The target is a FecR domain-containing protein from Methylobacterium: MVAALATLAPERQTGAPTPLRIAVGPAWTAVSLAPVRAAPQLHVSGDGAFSLRIDGTRVVRVAPDEGITVGTSYLRSLELRATRPTIVTLAPQRD

The starting antibody Fv, numbered sequentially along each chain, is: VH: QVQLVQSGAEVKKPGASVKVSCKAFGYTFTDDEMHWVRQAPGQGLEWVGWIEIEGGEPNYAQKFQGRVTMTRDTSISTAYMELSRLRSDDTAVYYCARGSMSPESKVIWGQGTMVTVSS VL: DIQMTQSPSSVSASVGDRVTIACRASESISRSLNWYQQRPGKAPQLLIYAASILASGVPSRFSGSGSGTDFTLTINSLQPEDFATYYCQQNRYDPFTFGGGTKLEIK

Here is the predicted structure of the unmutated complex.
């Protein structure tokens, strides 16, 4: 089951994009990258454990209270999954 | 009582295929992953791949890409691993193991399935 | 792929001894490290997850430590049932690779 969080405003300017919050469950959920691609890095964290799949191939597991930083320059896709309902926050980062 | 019960031992000739089953008991099968790990006689553990149970999407170690297929049947809480074009160096015990992304979840292994490939 | 290097590959010890087994990852895996015990002829069993948390039912003589790339498993006051092979596994990055194993033998 995929549930969308409150809508993230469409990307209208370059600069500091708004963090995206996504509810994820046991099935892989694809992330729209347009809202966060303006920044060179993306910090991904959750209120529980989750996995992300980068470019359809690399799976990374992230524990609660951990995050992971993913470069956006060559990012082609990002998918999220969690065993239990989890809110994942994707925060664009400069530098 | 959480447990994983695997199908019985198999003897195969080179070039054949084998399909190993792994039936889950005592937990919500669709919330987790099923990993497959093999162990050749006298050797260490080698990860083969995993399948995300809810969506049925697998991910394979590159060494096995093109020869392995992982599936599941959620109606009977059973995962499957099929390995094709068998070679003598595929002789191993094949284990299923419950995986979870939650740090509180316990990894539980099946009893293992011996697959022997010989002429 | 993340390479997991265990040392030593084998160790001889006596009942009552303290044994330490090392596991090194080729890049940081944070605390995403499991330890397994495998007795001859049996499936592996989880001992420790998240580098240091004992799995249910595991005796307190087992402990784990480490973060990043360097991890240890310590067994205090060895018992006869502890003679087995021990494996580490990282579960941060797919593929979720295992160390080569450490065989613990009775002296």
């Amino acid at each position: 089951m995929v549930a969308a969080l409150a809508t993230l405003a469409p990307e209208r300017q370059t600069g500091a994009p708004t963090p995206l919050r996504i509810a994820v469950g046991p099935a892989w959920t694809a992330v729209s990258l347009a809202p966060v691609r303006a920044a060179p890095q993306l910090h991904v964290s959750g209120d529980g454990a989750f996995s992300l799949r980068i470019d359809g191939t690399r799976v990374v597991r992230v524990a609660p209270d951990e995050g992971i930083t993913v470069g956006t320059s060559y990012l082609r896709s990002l998918e999220l999954r969690a065993t239990r309902p989890t809110i994942v926050t994707l925060a664009p980062q400069r530098d | 009582q959480v447990q994983l019960v695997q199908s019985g031992a198999e003897v195969k000739k080179p070039g054949a295929s084998v399909k190993v089953s792994c039936k889950a008991f005592g937990y919500t099968f669709t919330d987790d992953e099923m990993h497959w790990v093999r162990q050749a006689p006298g050797q260490g553990l080698e990860w083969v791949g995993w399948i995300e149970i809810e969506g049925g999407e697998p991910n394979y170690a590159q060494k096995f890409q093109g020869r392995v297929t992982m599936t599941r049947d959620t109606s009977i809480s059973t995962a499957y691993m099929e390995l094709s074009r068998l070679r003598s160096d595929d002789t191993a015990v094949y284990y299923c193991a419950r995986g979870s992304m939650s740090p509180e979840s316990k990894v539980i292994w099946g009893q293992g399935t011996m697959v022997t490939v010989s002429s | 792929d993340i390479q997991m290097t265990q040392s030593p590959s084998s160790v001889s010890a006596s009942v009552g001894d303290r044994v330490t087994i090392a596991c090194r990852a080729s890049e940081s895996i944070s605390r995403s490290l499991n330890w397994y015990q495998q007795r001859p002829g049996k499936a592996p069993q989880l001992l420790i997850y998240a580098a240091s948390i004992l799995a249910s039912g595991v005796p307190s003589r087992f402990s784990g430590s480490g973060s990043g790339t360097d991890f240890t498993l310590t067994i205090n006051s060895l018992q006869p049932e502890d003679f087995a092979t021990y494996y580490c596994q990282q579960n941060r990055y797919d593929p979720f690779t295992f160390g080569g194993g450490t065989k613990l033998e009775i002296k």

All structures and changes in binding described here come from computation, not experiment.

What does VL Arg92Tyr do, given that the arginine forms a salt bridge with target Glu66 and hydrogen-bonds to the backbone of target Arg61? It is predicted to impair binding. No reliable pose emerges, but the loss of a positive charge opposite Glu66 is a likely cause.

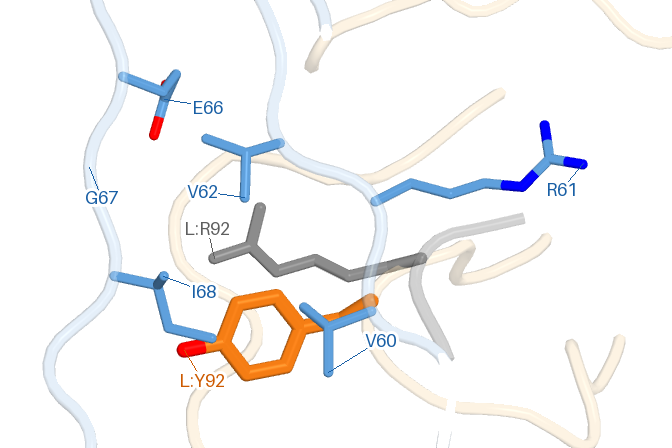
VL Arg92Tyr, with the old side chain in gray, the new one in orange, and target residues including Arg61 and Glu66 in blue. Here and below, any dashes link polar atoms that lie close in one sampled model; the description keeps to bonds found in a majority of the models.

How about VL Tyr93Arg, replacing a ring that rests against target Arg58 and Val60? This design is a poorer predicted binder. Its placement is uncertain, though arginine may both lose the ring's packing and repel target Arg58.

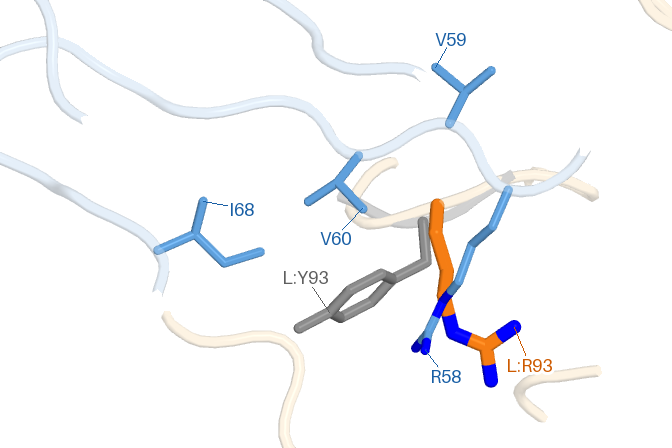
VL Tyr93Arg laid onto the earlier pose, beside target Arg58 and Val60.

What follows from VH Ser100Gln/VL Asp94Ile, where the old residues hydrogen-bond through their backbones to target Arg61 and Val59, respectively? Together they are predicted to impair binding. Without a dependable structure or separate tests, neither edit can take the blame.

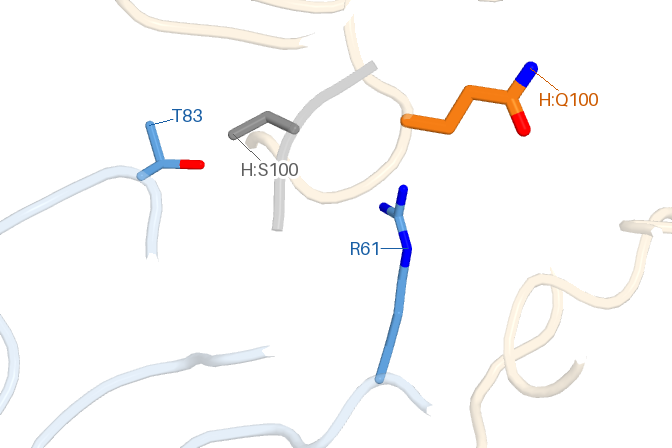
VH Ser100Gln laid onto the earlier pose, near target Arg61 and Thr83.

What if VH Glu33Arg reverses a charge that pairs with target Arg61 and Arg81? The result is a poorer predicted binder. The new contacts are unresolved, but an arginine facing these arginines probably turns attraction into repulsion.

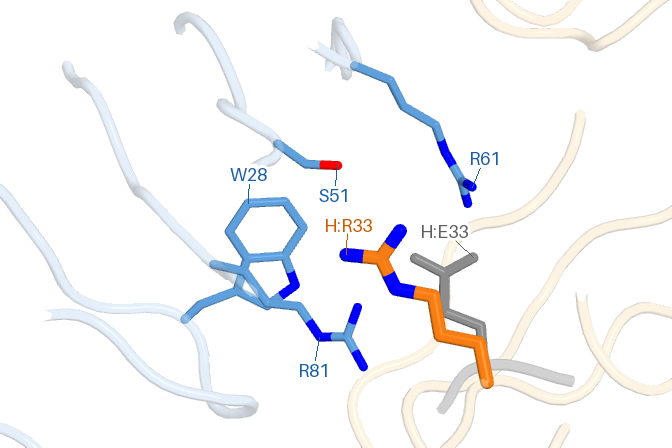
VH Glu33Arg laid onto the earlier pose, with target Arg61 and Arg81.

Does VH Ser102Asp matter, when the serine only grazes target Ala49 and Thr83? Predicted binding is about the same, so the edit is not kept. The aspartate cannot be placed reliably; the serine may simply have had little to lose.

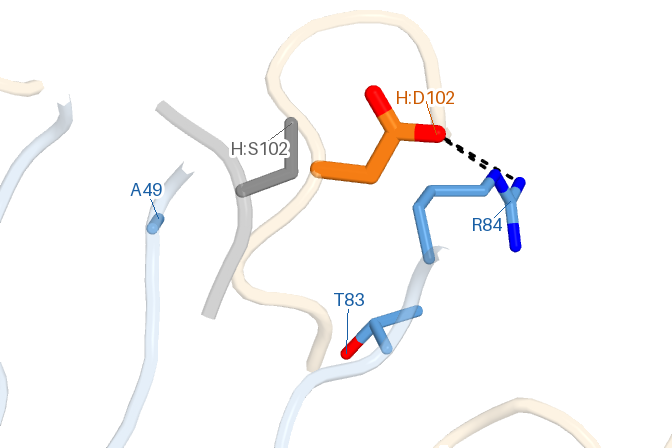
VH Ser102Asp near target Ala49, Thr83 and Arg84.

How does VH Glu57Trp/VL Asn91Trp fare, with the glutamate salt-bridged to target Arg53 and the asparagine just reaching target Arg61? The pair is predicted to impair binding. No clear pose results, and either the lost charge pair or the added bulk could be responsible.

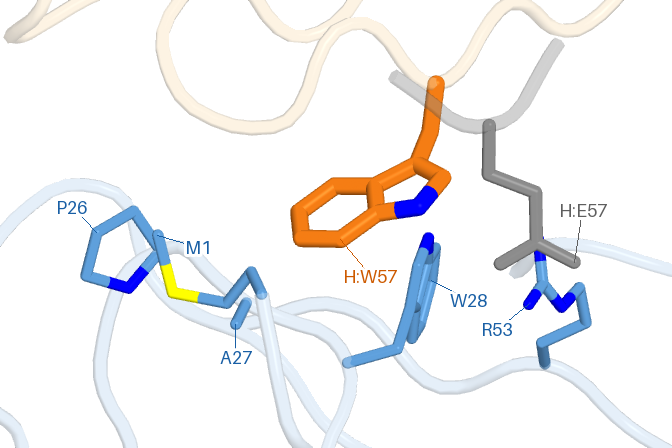
VH Glu57Trp near target Pro26, Trp28 and Arg53.

What comes of VH Met101Asp in CDR-H3, where methionine lies against target Phe50, Ser51, Arg61, Arg81 and Ala82 and makes a backbone hydrogen bond to Thr83? It is predicted to improve binding, and this design replaces the start as the current lead. Aspartate retains much of the packing, hydrogen-bonds to target Ser51 and Thr83, and forms a salt bridge with target Arg81, while VH Glu52 loses its own bridge to that arginine. VH Ser100 also switches its hydrogen bond from target Arg61 to Thr83. A patch so rich in arginines and hydroxyls plausibly has little need for a greasy methionine.

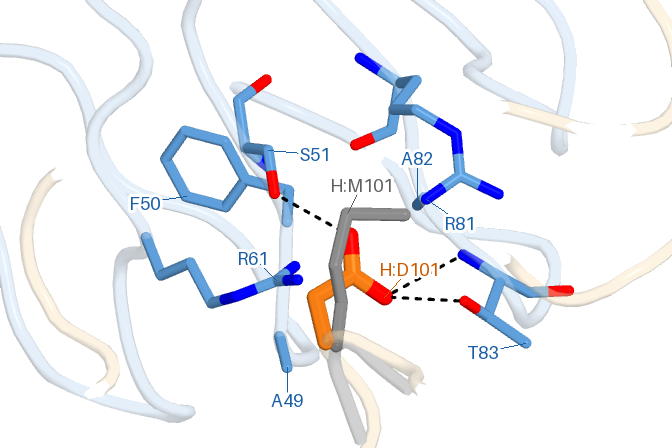
VH Met101Asp among target Phe50, Ser51, Arg61, Arg81 and Thr83.

And VH Pro103Thr, which replaces a proline lying against target Pro64? Predicted binding hardly changes, and the current lead stands. Threonine finds no lasting contact, and VL Glu27 loses its salt bridge to target Arg58, suggesting that neither interaction is decisive here.

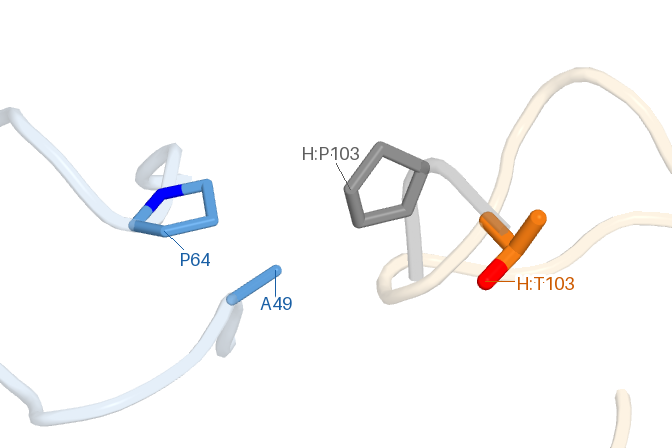
VH Pro103Thr near target Ala49 and Pro64.

What happens with VH Asp101Gly/VL Asp94Glu, which removes the aspartate bonded to target Ser51, Arg81 and Thr83 and lengthens the one that touches and hydrogen-bonds to target Val59? The design is a better predicted binder, and both edits carry forward. VH Gly101 only brushes target Arg61, while VL Glu94 keeps its packing and backbone bond with Val59. The pose shifts: VH Glu33 leaves target Arg81 for Thr83, and VH Trp50 loses contact with target Trp28 and Val59. These contacts do not readily explain the gain. Glycine may let the loop settle differently, but neither edit is tested alone.

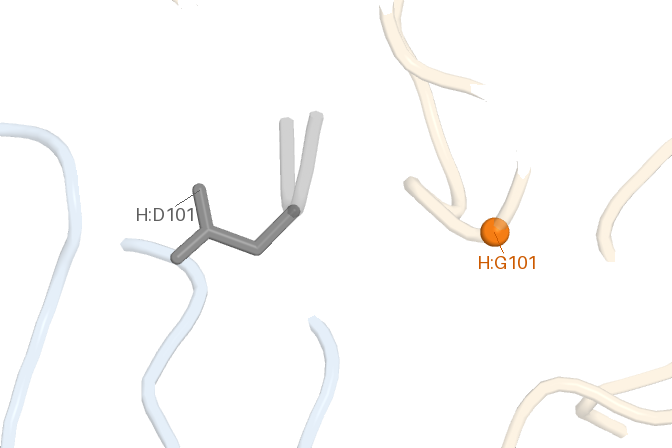
VH Asp101Gly, with the old binder laid onto the new pose and no target residue near enough to draw.

What does VL Arg92Leu do, now that the arginine leans on target Val60 as well as bonding to Arg61 and Glu66? It is predicted to impair binding severely. The pose is uncertain, but a hydrophobic side chain apparently cannot stand in for the charge pair.

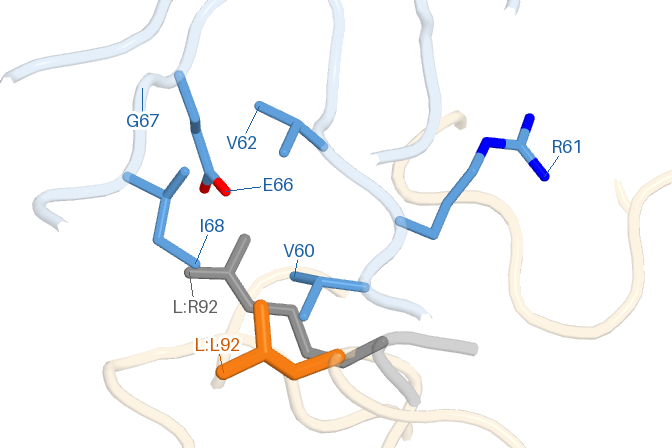
VL Arg92Leu near target Val60, Arg61 and Glu66.

What if VL Tyr93Ala trims away the ring that meets target Arg58 and Val60? This gives a poorer predicted binder. Alanine scarcely reaches target Arg58, Val59 and Val60, which suggests that the ring's broad surface supplies useful packing along this strand.

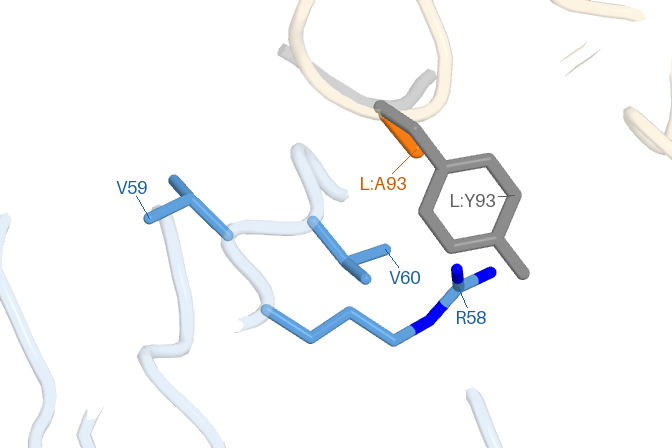
VL Tyr93Ala beside target Arg58, Val59 and Val60.

How does the interface respond to VH Arg98Thr, which removes a positive charge close to target Arg84? Predicted binding stays roughly level, and the edit is left behind. Threonine makes no persistent contact, so any repulsion it relieves is probably mild.

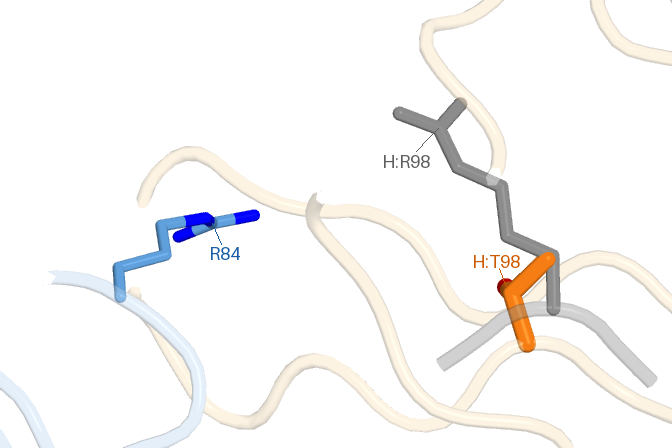
VH Arg98Thr near target Arg84.

What about VH Glu52Tyr/VL Arg92Glu, where the glutamate touches target Pro26 and Thr83 and the arginine engages target Val60, Arg61 and Glu66? The design is a far poorer predicted binder. It has no trustworthy pose. Setting an acid opposite target Glu66 is a plausible cause, although the tyrosine may contribute.

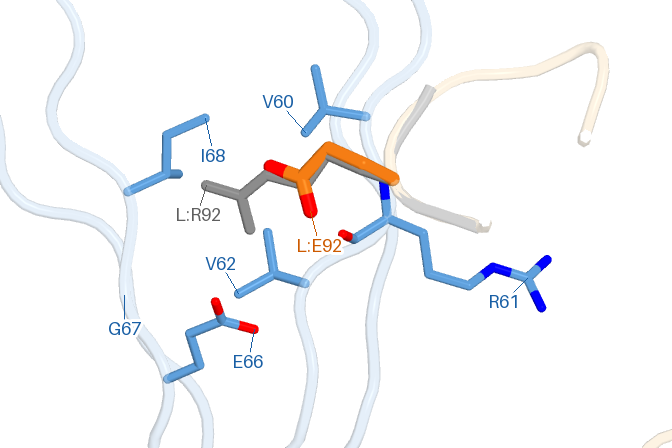
VL Arg92Glu laid onto the earlier pose, near target Val60, Arg61 and Glu66.

Does VH Pro58Thr/Ser102Asp make a difference, when the proline has no stable target contact and the serine only skims target Arg61? The pair is predicted to improve binding and enters the current lead. VH Thr58 still makes no steady contact, but VH Asp102 nestles against target Ala49 and Pro64. VH Glu33 regains its salt bridge with target Arg81, and VL Glu94 gains one with target Arg61, which may account for the gain. Since VH Ser102Asp alone changed little in the starting design, the benefit could depend on the threonine, the intervening edits, or both.

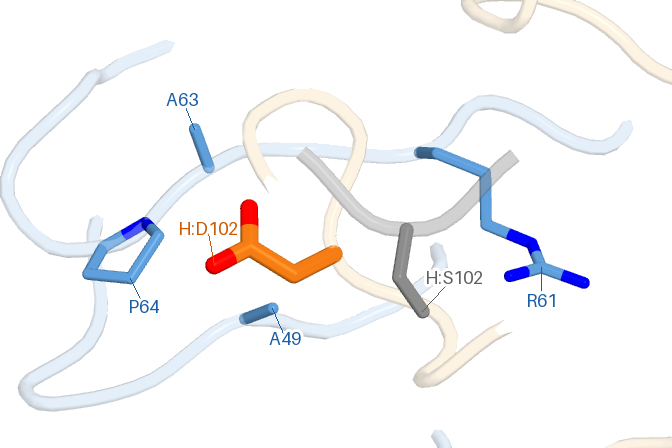
VH Ser102Asp with target Ala49, Arg61, Ala63 and Pro64.

What results from VL Glu27Asp/Phe96Tyr, shortening an acid paired with target Arg58 and adding a hydroxyl to a ring that presses on target Arg61? These edits are predicted to impair binding sharply. VL Asp27 loses steady contact, and VL Tyr96 hardly meets Arg61. VH Glu33 and VL Glu94 both lose their salt bridges to Arg61, and VL Tyr93 comes away from Arg58, although VL Arg31 gains a bridge to target Glu66. The edits cannot be separated, but even conservative changes seem able to unsettle the network around these target arginines.

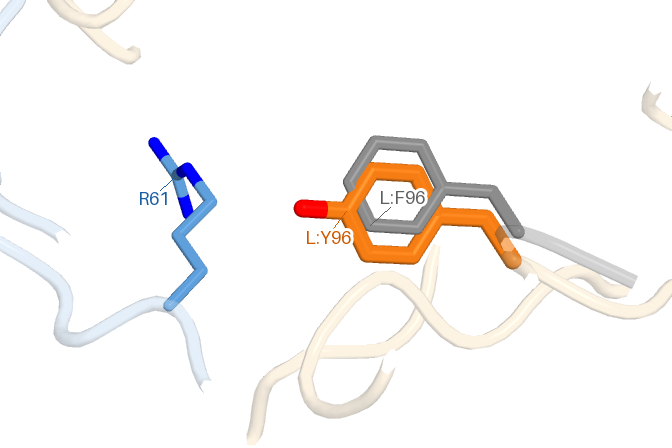
VL Phe96Tyr beside target Arg61.

What does VL Arg92Gly reveal about a residue that touches target Val60, pairs backbones with Arg61 and bridges to Glu66? The glycine design is a much poorer predicted binder. Its pose is unresolved. Glycine can still make backbone hydrogen bonds, so this result, like the other replacements here, points to the arginine side chain as important.

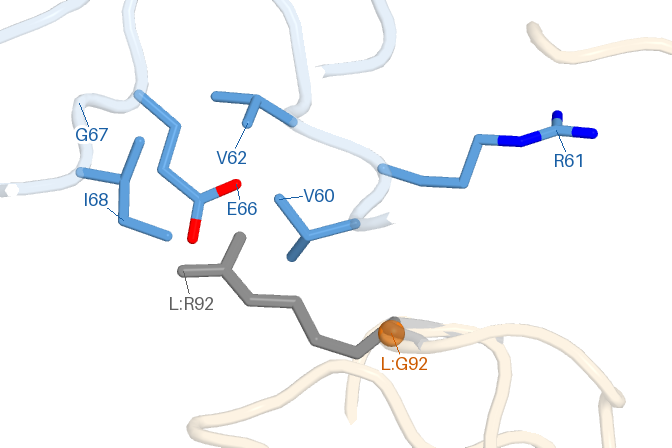
VL Arg92Gly laid onto the earlier pose, with target Val60, Arg61 and Glu66.

What happens when VH Glu52Asp shortens an acid resting against target Pro26 and Thr83? It is predicted to improve binding and is kept. Aspartate lies against target Arg81, forms a salt bridge with it, and hydrogen-bonds to target Thr83. With the charge unchanged, the likely gain is a better-placed carboxylate.

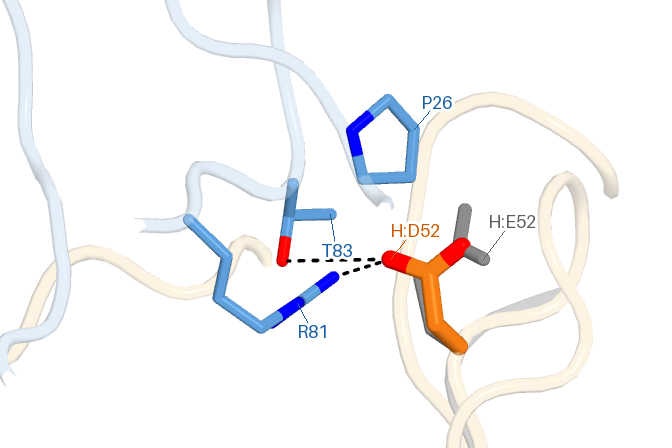
VH Glu52Asp among target Pro26, Arg81 and Thr83.

The best design overall, a far better predicted binder than the start, carries VH Glu52Asp/Pro58Thr/Met101Gly/Ser102Asp and VL Asp94Glu: VH: QVQLVQSGAEVKKPGASVKVSCKAFGYTFTDDEMHWVRQAPGQGLEWVGWIDIEGGETNYAQKFQGRVTMTRDTSISTAYMELSRLRSDDTAVYYCARGSGDPESKVIWGQGTMVTVSS VL: DIQMTQSPSSVSASVGDRVTIACRASESISRSLNWYQQRPGKAPQLLIYAASILASGVPSRFSGSGSGTDFTLTINSLQPEDFATYYCQQNRYEPFTFGGGTKLEIK

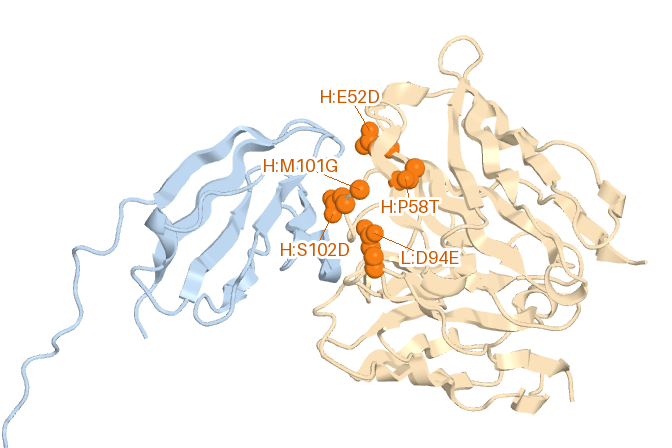
The whole final complex, with the target in pale blue, the binder in pale orange, and side chains that differ from the start as orange spheres.

The predictions favor a binder that meets the target's arginines with well-placed acids: glutamate at VH 33 for Arg61 and Arg81, aspartate at VH 52 for Arg81, and glutamate at VL 94 for Arg61. They also favor a CDR-L3 that pairs its backbone with the target strand at Val59 and Arg61. Along that strand, VL 92 needs arginine to reach target Glu66, and VL 93 does best with tyrosine over target Arg58 and Val60. In CDR-H3, aspartate or glycine is preferred to methionine at VH 101, and aspartate suits VH 102, though the gains with VH Gly101, VH Asp102 and VL Glu94 all come from paired edits.

The predictions argue against replacing VL Arg92, removing the ring at VL 93, putting a positive charge at VH 33, or altering VL Glu27 and Phe96 together. Against this target, the reach of a side chain appears to matter along with its charge.